The binder covered a mixed surface on a putative acetyltransferase from Rhodobacterales. A target helix offered acidic side chains at one end and a methionine and a lysine farther along, while nearby loops and strands added prolines, glycines and polar groups. All structures and effects described here were predicted by computer, not measured.

Target sequence: MIVRPATPDDAPACAGIVSAWIEATDWMPGGPSRDDLEAMMRKGFPIREAWVAETEDGEIAGYLSMRPHEDHIIGLYTSEPGSGAGKALLDHAKGKRDYLQLNSHLPNRAAHRFYEREGFVMVEQDLEGTDGVPEVRMEWRR

Starting minibinder, 75 residues: SKRVDRIIQKLLDLLVSKGIITESQKESILEVVEASDKDSSDSPKQRMKNFFWFIQNFGNVSEEEIFAGMRKVLQ

A model of the two together, with the target as the first chain:
Amino acid sequence: MIVRPATPDDAPACAGIVSAWIEATDWMPGGPSRDDLEAMMRKGFPIREAWVAETEDGEIAGYLSMRPHEDHIIGLYTSEPGSGAGKALLDHAKGKRDYLQLNSHLPNRAAHRFYEREGFVMVEQDLEGTDGVPEVRMEWRR
Amino acid sequence: SKRVDRIIQKLLDLLVSKGIITESQKESILEVVEASDKDSSDSPKQRMKNFFWFIQNFGNVSEEEIFAGMRKVLQ
Repeated sequence: MIVRPATPDDAPACAGIVSAWIEATDWMPGGPSRDDLEAMMRKGFPIREAWVAETEDGEIAGYLSMRPHEDHIIGLYTSEPGSGAGKALLDHAKGKRDYLQLNSHLPNRAAHRFYEREGFVMVEQDLEGTDGVPEVRMEWRR
Repeated sequence: SKRVDRIIQKLLDLLVSKGIITESQKESILEVVEASDKDSSDSPKQRMKNFFWFIQNFGNVSEEEIFAGMRKVLQ
């Protein structure tokens, strides 16, 4: 698994990952279409800190995006649970920092378990989400 | 459509004035919003959802900042 900067050419694969996750996730309200996600990512990847995890075969297995200057993960998506892509992306972000934070959807128990295994702790609950789904805040410290 | 565009513009102007985003970041966000509008037949509500998704994921704007800004813009 190789972690590298995301480029606009990665947008189709990354949009596919997010779209598939939204479709498979029962508690998730509708989001942008796959086409809208791709268009946003083509424009967004060059202007933000974003990384992709790439397999030896050249397939995109996940991506991570950060708020600039704030140690805040704003998106982490993987195509397959347990593939190691999520850990690879998180290890990359940790390698640059002593602190990370993120918000995760309250119903997303799989994500909570993943982040807890990776050393994050839940520090705040009952946050509002712009999509109408409650959120929790999680932190990691070296 | 024109109402949504005005709301988006007012919110972005407010975020610039508060130092949450820069003028350059505002211009980049507007470029994406305008490109998406040309390629989409989405309803005004879906257009606002797409905008929020974009600025949270690629803008330097938290959900708390969005909620606070929207309350002010919609007064």

Each candidate was compared with the parent sequence, meaning the best design up to that point. Mutations were always in the binder.

## Candidate 1: D42N and V61Y

Both mutations fell in binder loops, where Asp42 lay near the like charge of target Asp36 and Val61 grazed target Arg67. Together they were expected to reduce affinity sharply, and neither was kept. The binder could not be placed reliably on the target, so there were no new contacts to inspect, and the loss could not be assigned to either mutation.

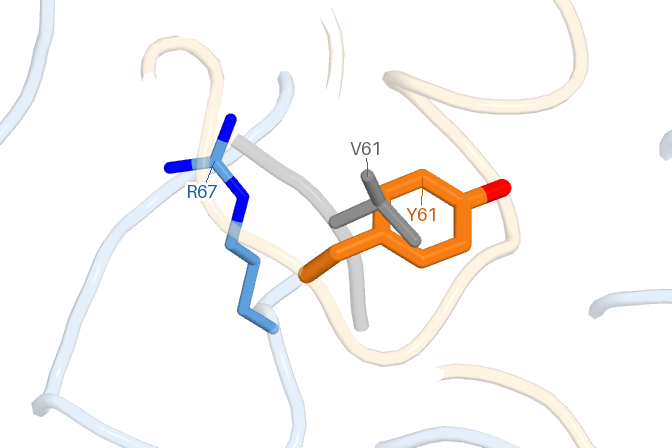
V61Y beside target Arg67, with the old side chain in gray, the new one in orange and the target in blue. These views use one predicted model apiece and draw its polar contacts as dashes; the text follows the consensus of the predictions, so the two can differ.

## Candidate 2: E63Y

Glu63, in binder helix 4, rested against target Thr130 and hydrogen-bonded to its side chain and backbone, close to the negative charge of target Glu135. Tyrosine was expected to hurt and was dropped. The ring lay against target Asn103 instead, while binder Ile66 lost target Thr130 and binder Asn60 lost target Pro68. Its bulk may have unsettled the neighboring packing.

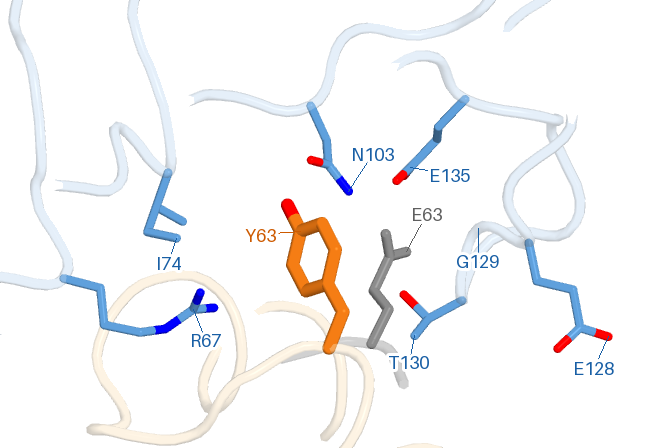
E63Y among target Asn103, Thr130 and Glu135.

## Candidate 3: F54M

In binder helix 3, Phe54 leaned on target Met40. Exchanging it for methionine was expected to hurt badly, so phenylalanine stayed. No dependable bound arrangement emerged. Both side chains are hydrophobic, but a flexible chain may have been a poor substitute for a broad, rigid ring.

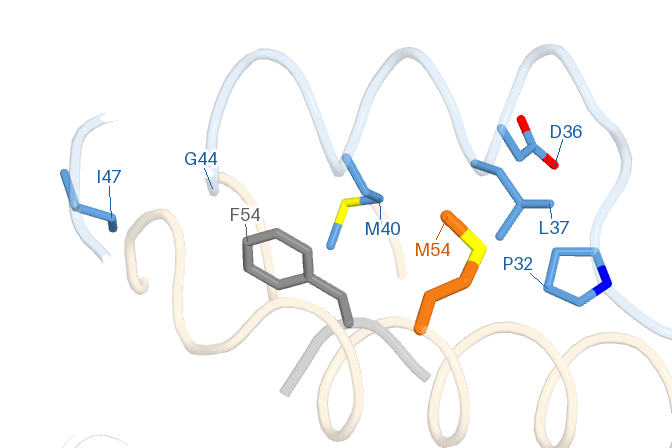
F54M with target Pro32, Asp36, Leu37 and Met40.

## Candidate 4: V32W

Tryptophan replaced Val32 of binder helix 2, which touched target Met40 and Lys43. A large drop in affinity was expected, and the parent sequence stood. The prediction gave no trustworthy complex; plausibly, the large indole did not fit a space that suited valine.

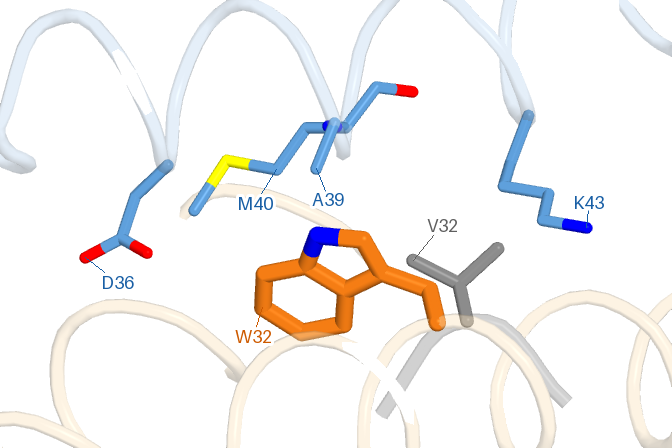
V32W beside target Ala39, Met40 and Lys43.

## Candidate 5: E63N

Binder Glu63, the hydrogen-bonding partner of target Thr130, became a shorter, neutral asparagine. This was expected to make little difference and was not adopted. Asn63 gave up Thr130 but hydrogen-bonded to target Glu135, and binder helix 3 added contacts elsewhere. These gains and the relief of charge repulsion may have offset the loss.

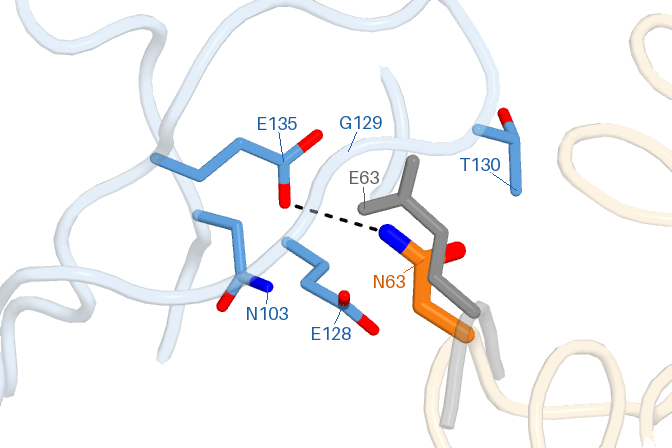
E63N with target Thr130 and Glu135.

## Candidate 6: F58Y

Phe58, in binder helix 3, nestled among target Met40, Met41, Gly44, Phe45 and Arg48, with a backbone hydrogen bond to that arginine. Tyrosine added a hydroxyl to its ring. The mutation was expected to reduce affinity greatly and was discarded. The binder's position became uncertain, perhaps because a polar group was costly to bury in this largely nonpolar patch.

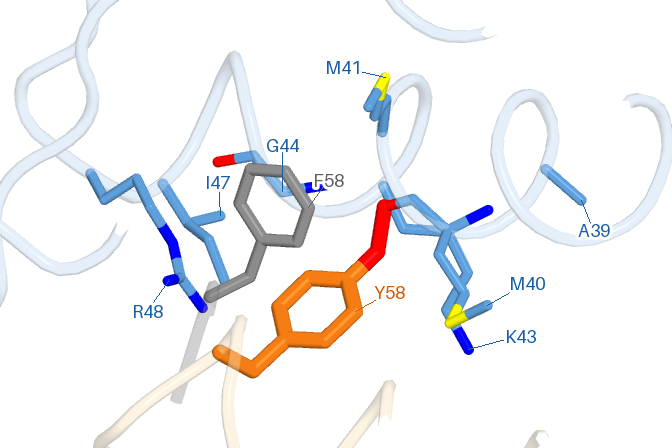
F58Y among target Met40, Met41, Gly44 and Arg48.

## Candidate 7: D39R

Asp39, in binder helix 2, had no consistent contact with the target. Reversing its charge with arginine was expected to enhance affinity, and D39R entered the parent sequence. Arg39 lay against target Asp35 and formed a salt bridge with target Asp36, so a long, positive side chain probably complemented this acidic end of the helix. Nearby, binder Phe54 gained target Pro32 and Asp36, and binder Asp42 no longer sat close to Asp36.

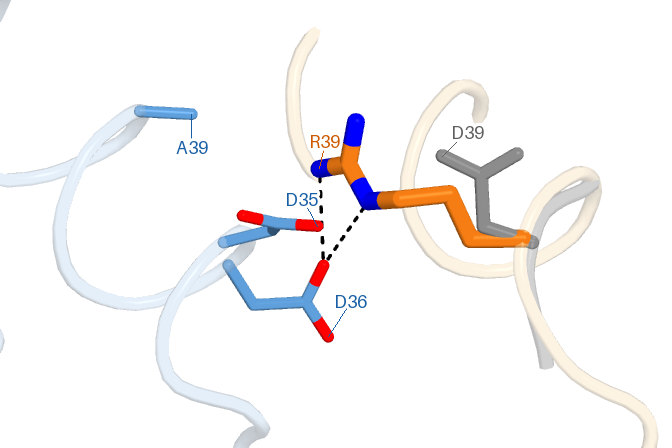
D39R near target Asp35, Asp36 and Ala39, with the old binder superimposed on the new pose.

## Candidate 8: R39H

Histidine took the place of binder Arg39, which had engaged target Asp35 and Asp36. The exchange was expected to hurt, and arginine was retained. His39 made no lasting target contact. Being shorter and mostly uncharged at neutral pH, it probably lacked both the reach and the charge for the salt bridge.

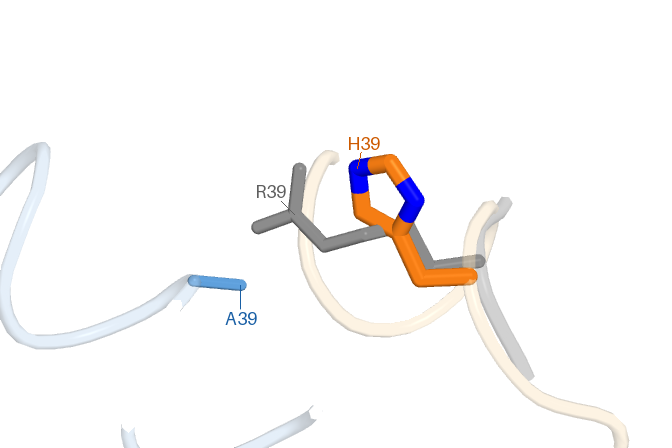
R39H near target Ala39, with the old binder superimposed on the new pose.

## Candidate 9: N50R

Asn50, in binder helix 3, sat against target Pro32. Arginine here was expected to reduce affinity severely, leaving the parent sequence unchanged. Arg50 kept Pro32 and even formed a salt bridge with target Asp36, while binder Arg39 lost target Asp35 and binder Gln46 lost its hydrogen bond to the backbone of target Gly30. The two arginines may have competed for one acidic patch, although the contacts did not explain so large a penalty.

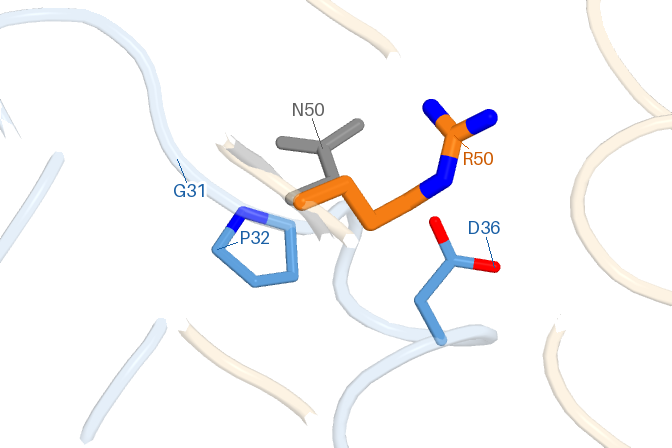
N50R with target Gly31, Pro32 and Asp36.

## Candidate 10: N60I

Binder Asn60, in the loop after helix 3, contacted target Pro68. With isoleucine there, affinity was expected to stay about level, and the mutation was not carried forward. Ile60 only brushed target Ile47 and Pro68, so its added hydrophobic surface probably found little to bury against.

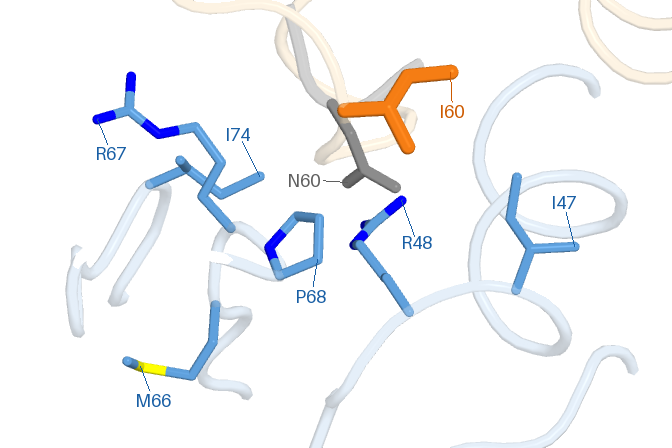
N60I near target Ile47, Arg67 and Pro68.

## Candidate 11: F58M

In the current parent sequence, binder Phe58 touched only target Met40. Replacing it with methionine was expected to help greatly, and F58M joined D39R. Met58 contacted both Met40 and Lys43 on the target. Binder Trp53 also reached target Ile22, while target Arg67 regained a hydrogen bond to the backbone of binder Asn60 and a salt bridge with binder Glu65. A nonpolar side chain slimmer than either aromatic ring may have let the whole interface settle better.

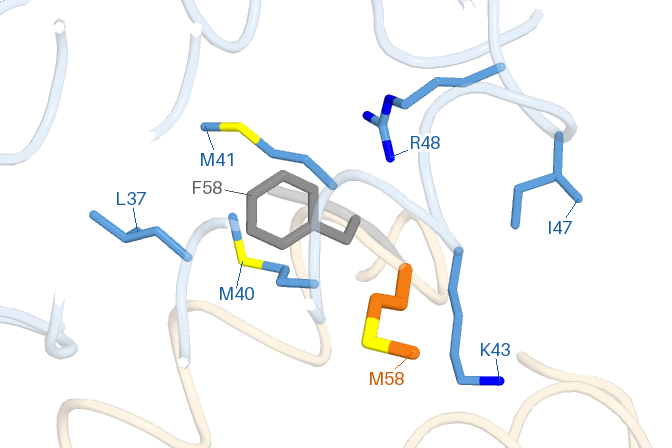
F58M among target Met40, Lys43 and Arg48.

## Candidate 12: N60W

Binder Asn60 now hydrogen-bonded to target Arg48 and, through its backbone, to target Arg67, while still touching target Pro68. Tryptophan was expected to hurt substantially and was rejected. Trp60 traded those contacts for one with target Ile47, and binder Gln56 lost its backbone hydrogen bond to Arg48. Since isoleucine had been tolerated, size seemed a likelier problem than hydrophobicity.

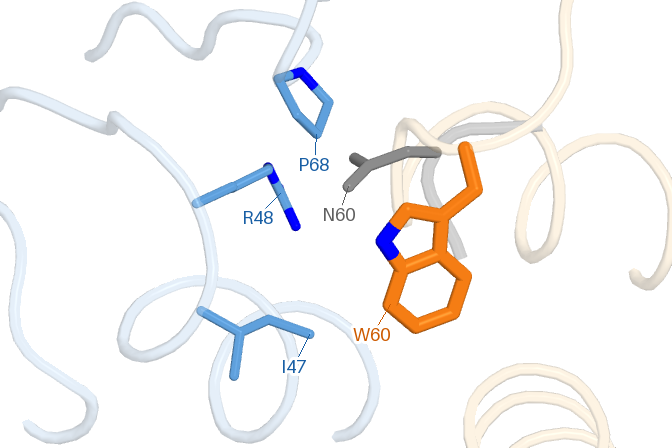
N60W with target Ile47, Arg48 and Pro68.

## Candidate 13: E63Q

Glutamine preserved the length of binder Glu63, which bonded to target Thr130, but removed its charge beside target Glu135. No appreciable change in affinity was expected, and glutamate remained. Gln63 kept the Thr130 hydrogen bonds, added one to Glu135 and touched target Gly129. These tidier contacts did not explain the flat result, though polar groups often gain little by exchanging water for a protein partner.

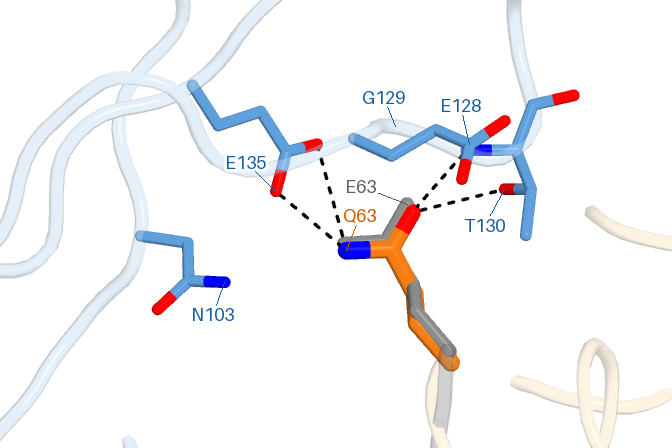
E63Q with target Gly129, Thr130 and Glu135.

## Candidate 14: E31Q

Glu31, in binder helix 2, formed a salt bridge with target Lys43. Glutamine was expected neither to help nor to hurt, and the parent sequence was kept. Gln31 hydrogen-bonded to the same lysine, suggesting that a neutral polar partner was sufficient.

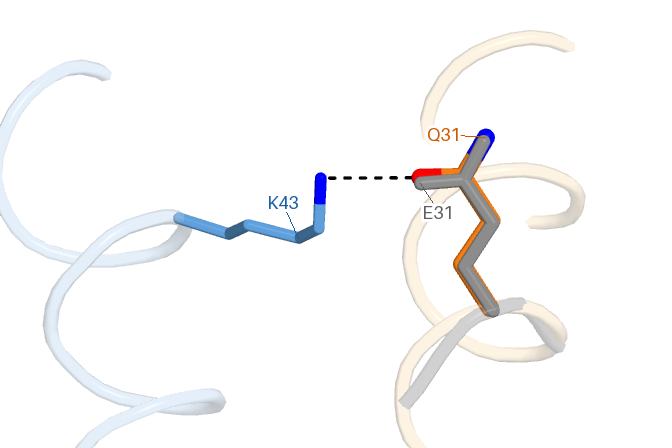
E31Q beside target Lys43.

## Candidate 15: R39K and N60G

Lysine replaced binder Arg39, the partner of target Asp35 and Asp36, and glycine replaced binder Asn60, which contacted target Arg48, Arg67 and Pro68. The pair was expected to reduce affinity and was set aside. Lys39 only skimmed Asp35 and made no salt bridge, while Gly60 kept just the backbone hydrogen bond to Arg67. The missing salt bridge was a plausible cause, but neither mutation was tested alone.

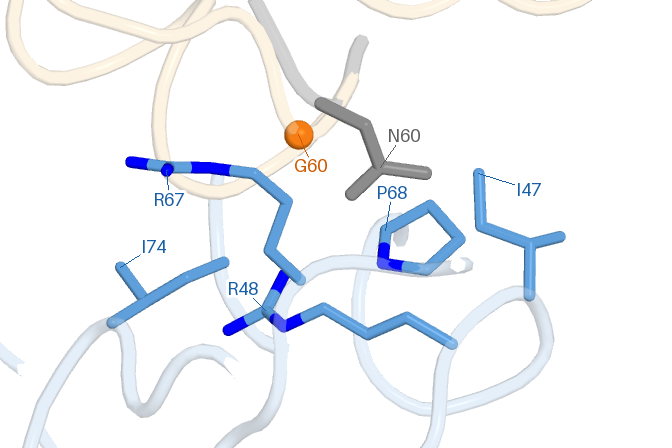
N60G near target Arg48, Arg67 and Pro68.

## Candidate 16: M58I and N60G

Isoleucine replaced binder Met58, which lay against target Met40 and Lys43, and glycine again replaced binder Asn60 beside target Arg48, Arg67 and Pro68. This combination was expected to enhance affinity, and both mutations were kept. Ile58 held Met40 and Lys43 and added a backbone hydrogen bond to Arg48, although binder Gln56 and Asn57 lost theirs. Gly60 made only glancing contacts. In binder helix 2, Gln25, Ser28 and Val32 gained target Ile47, Lys43 and Met40, respectively. A compact side chain and a more flexible loop may have let that helix sit closer, but their contributions could not be separated.

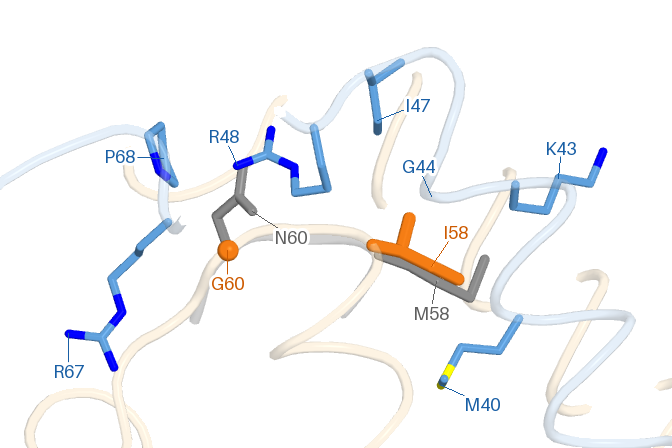
M58I and N60G with target Met40, Lys43, Arg48, Arg67 and Pro68.

## The highest-ranked design

Candidate 16 ranked best overall. It differed from the start by D39R, F58I and N60G, was predicted to bind far better, and had a confidently modelled interface.

Final sequence: SKRVDRIIQKLLDLLVSKGIITESQKESILEVVEASDKRSSDSPKQRMKNFFWFIQNIGGVSEEEIFAGMRKVLQ

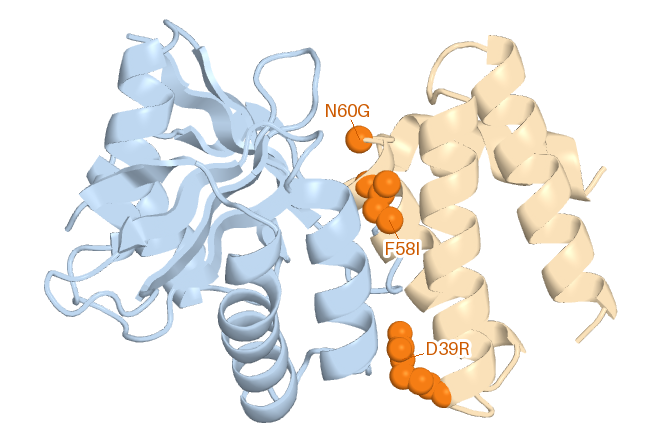
The whole final complex, with the target in pale blue, the binder in pale orange and the side chains that differ from the start as orange spheres.

## What this target wanted from a binder

The predictions favored a closely fitted hydrophobic center around target Met40, built from binder Val32, Trp53, Phe54 and Ile58. They preferred valine to tryptophan at position 32, the aromatic ring to methionine at 54, and a nonaromatic, nonpolar side chain at 58: methionine, or isoleucine paired with Gly60.

At the edges, they favored arginine at binder position 39, facing target Asp35 and Asp36. Binder Phe52, Gln56, Glu63, Ile66 and Phe67 held the target loop around Thr130, though only position 63 was varied. It accepted glutamate, glutamine or asparagine, just as position 31 accepted glutamate or glutamine opposite target Lys43.

The predictions argued against tryptophan at binder positions 32 and 60, tyrosine at 58 and 63, histidine at 39, and a second arginine at 50, as well as the pairs D42N with V61Y and R39K with N60G. On this surface they favored side chains that fitted the available space, and an extra hydrogen bond or salt bridge did not by itself raise expected affinity.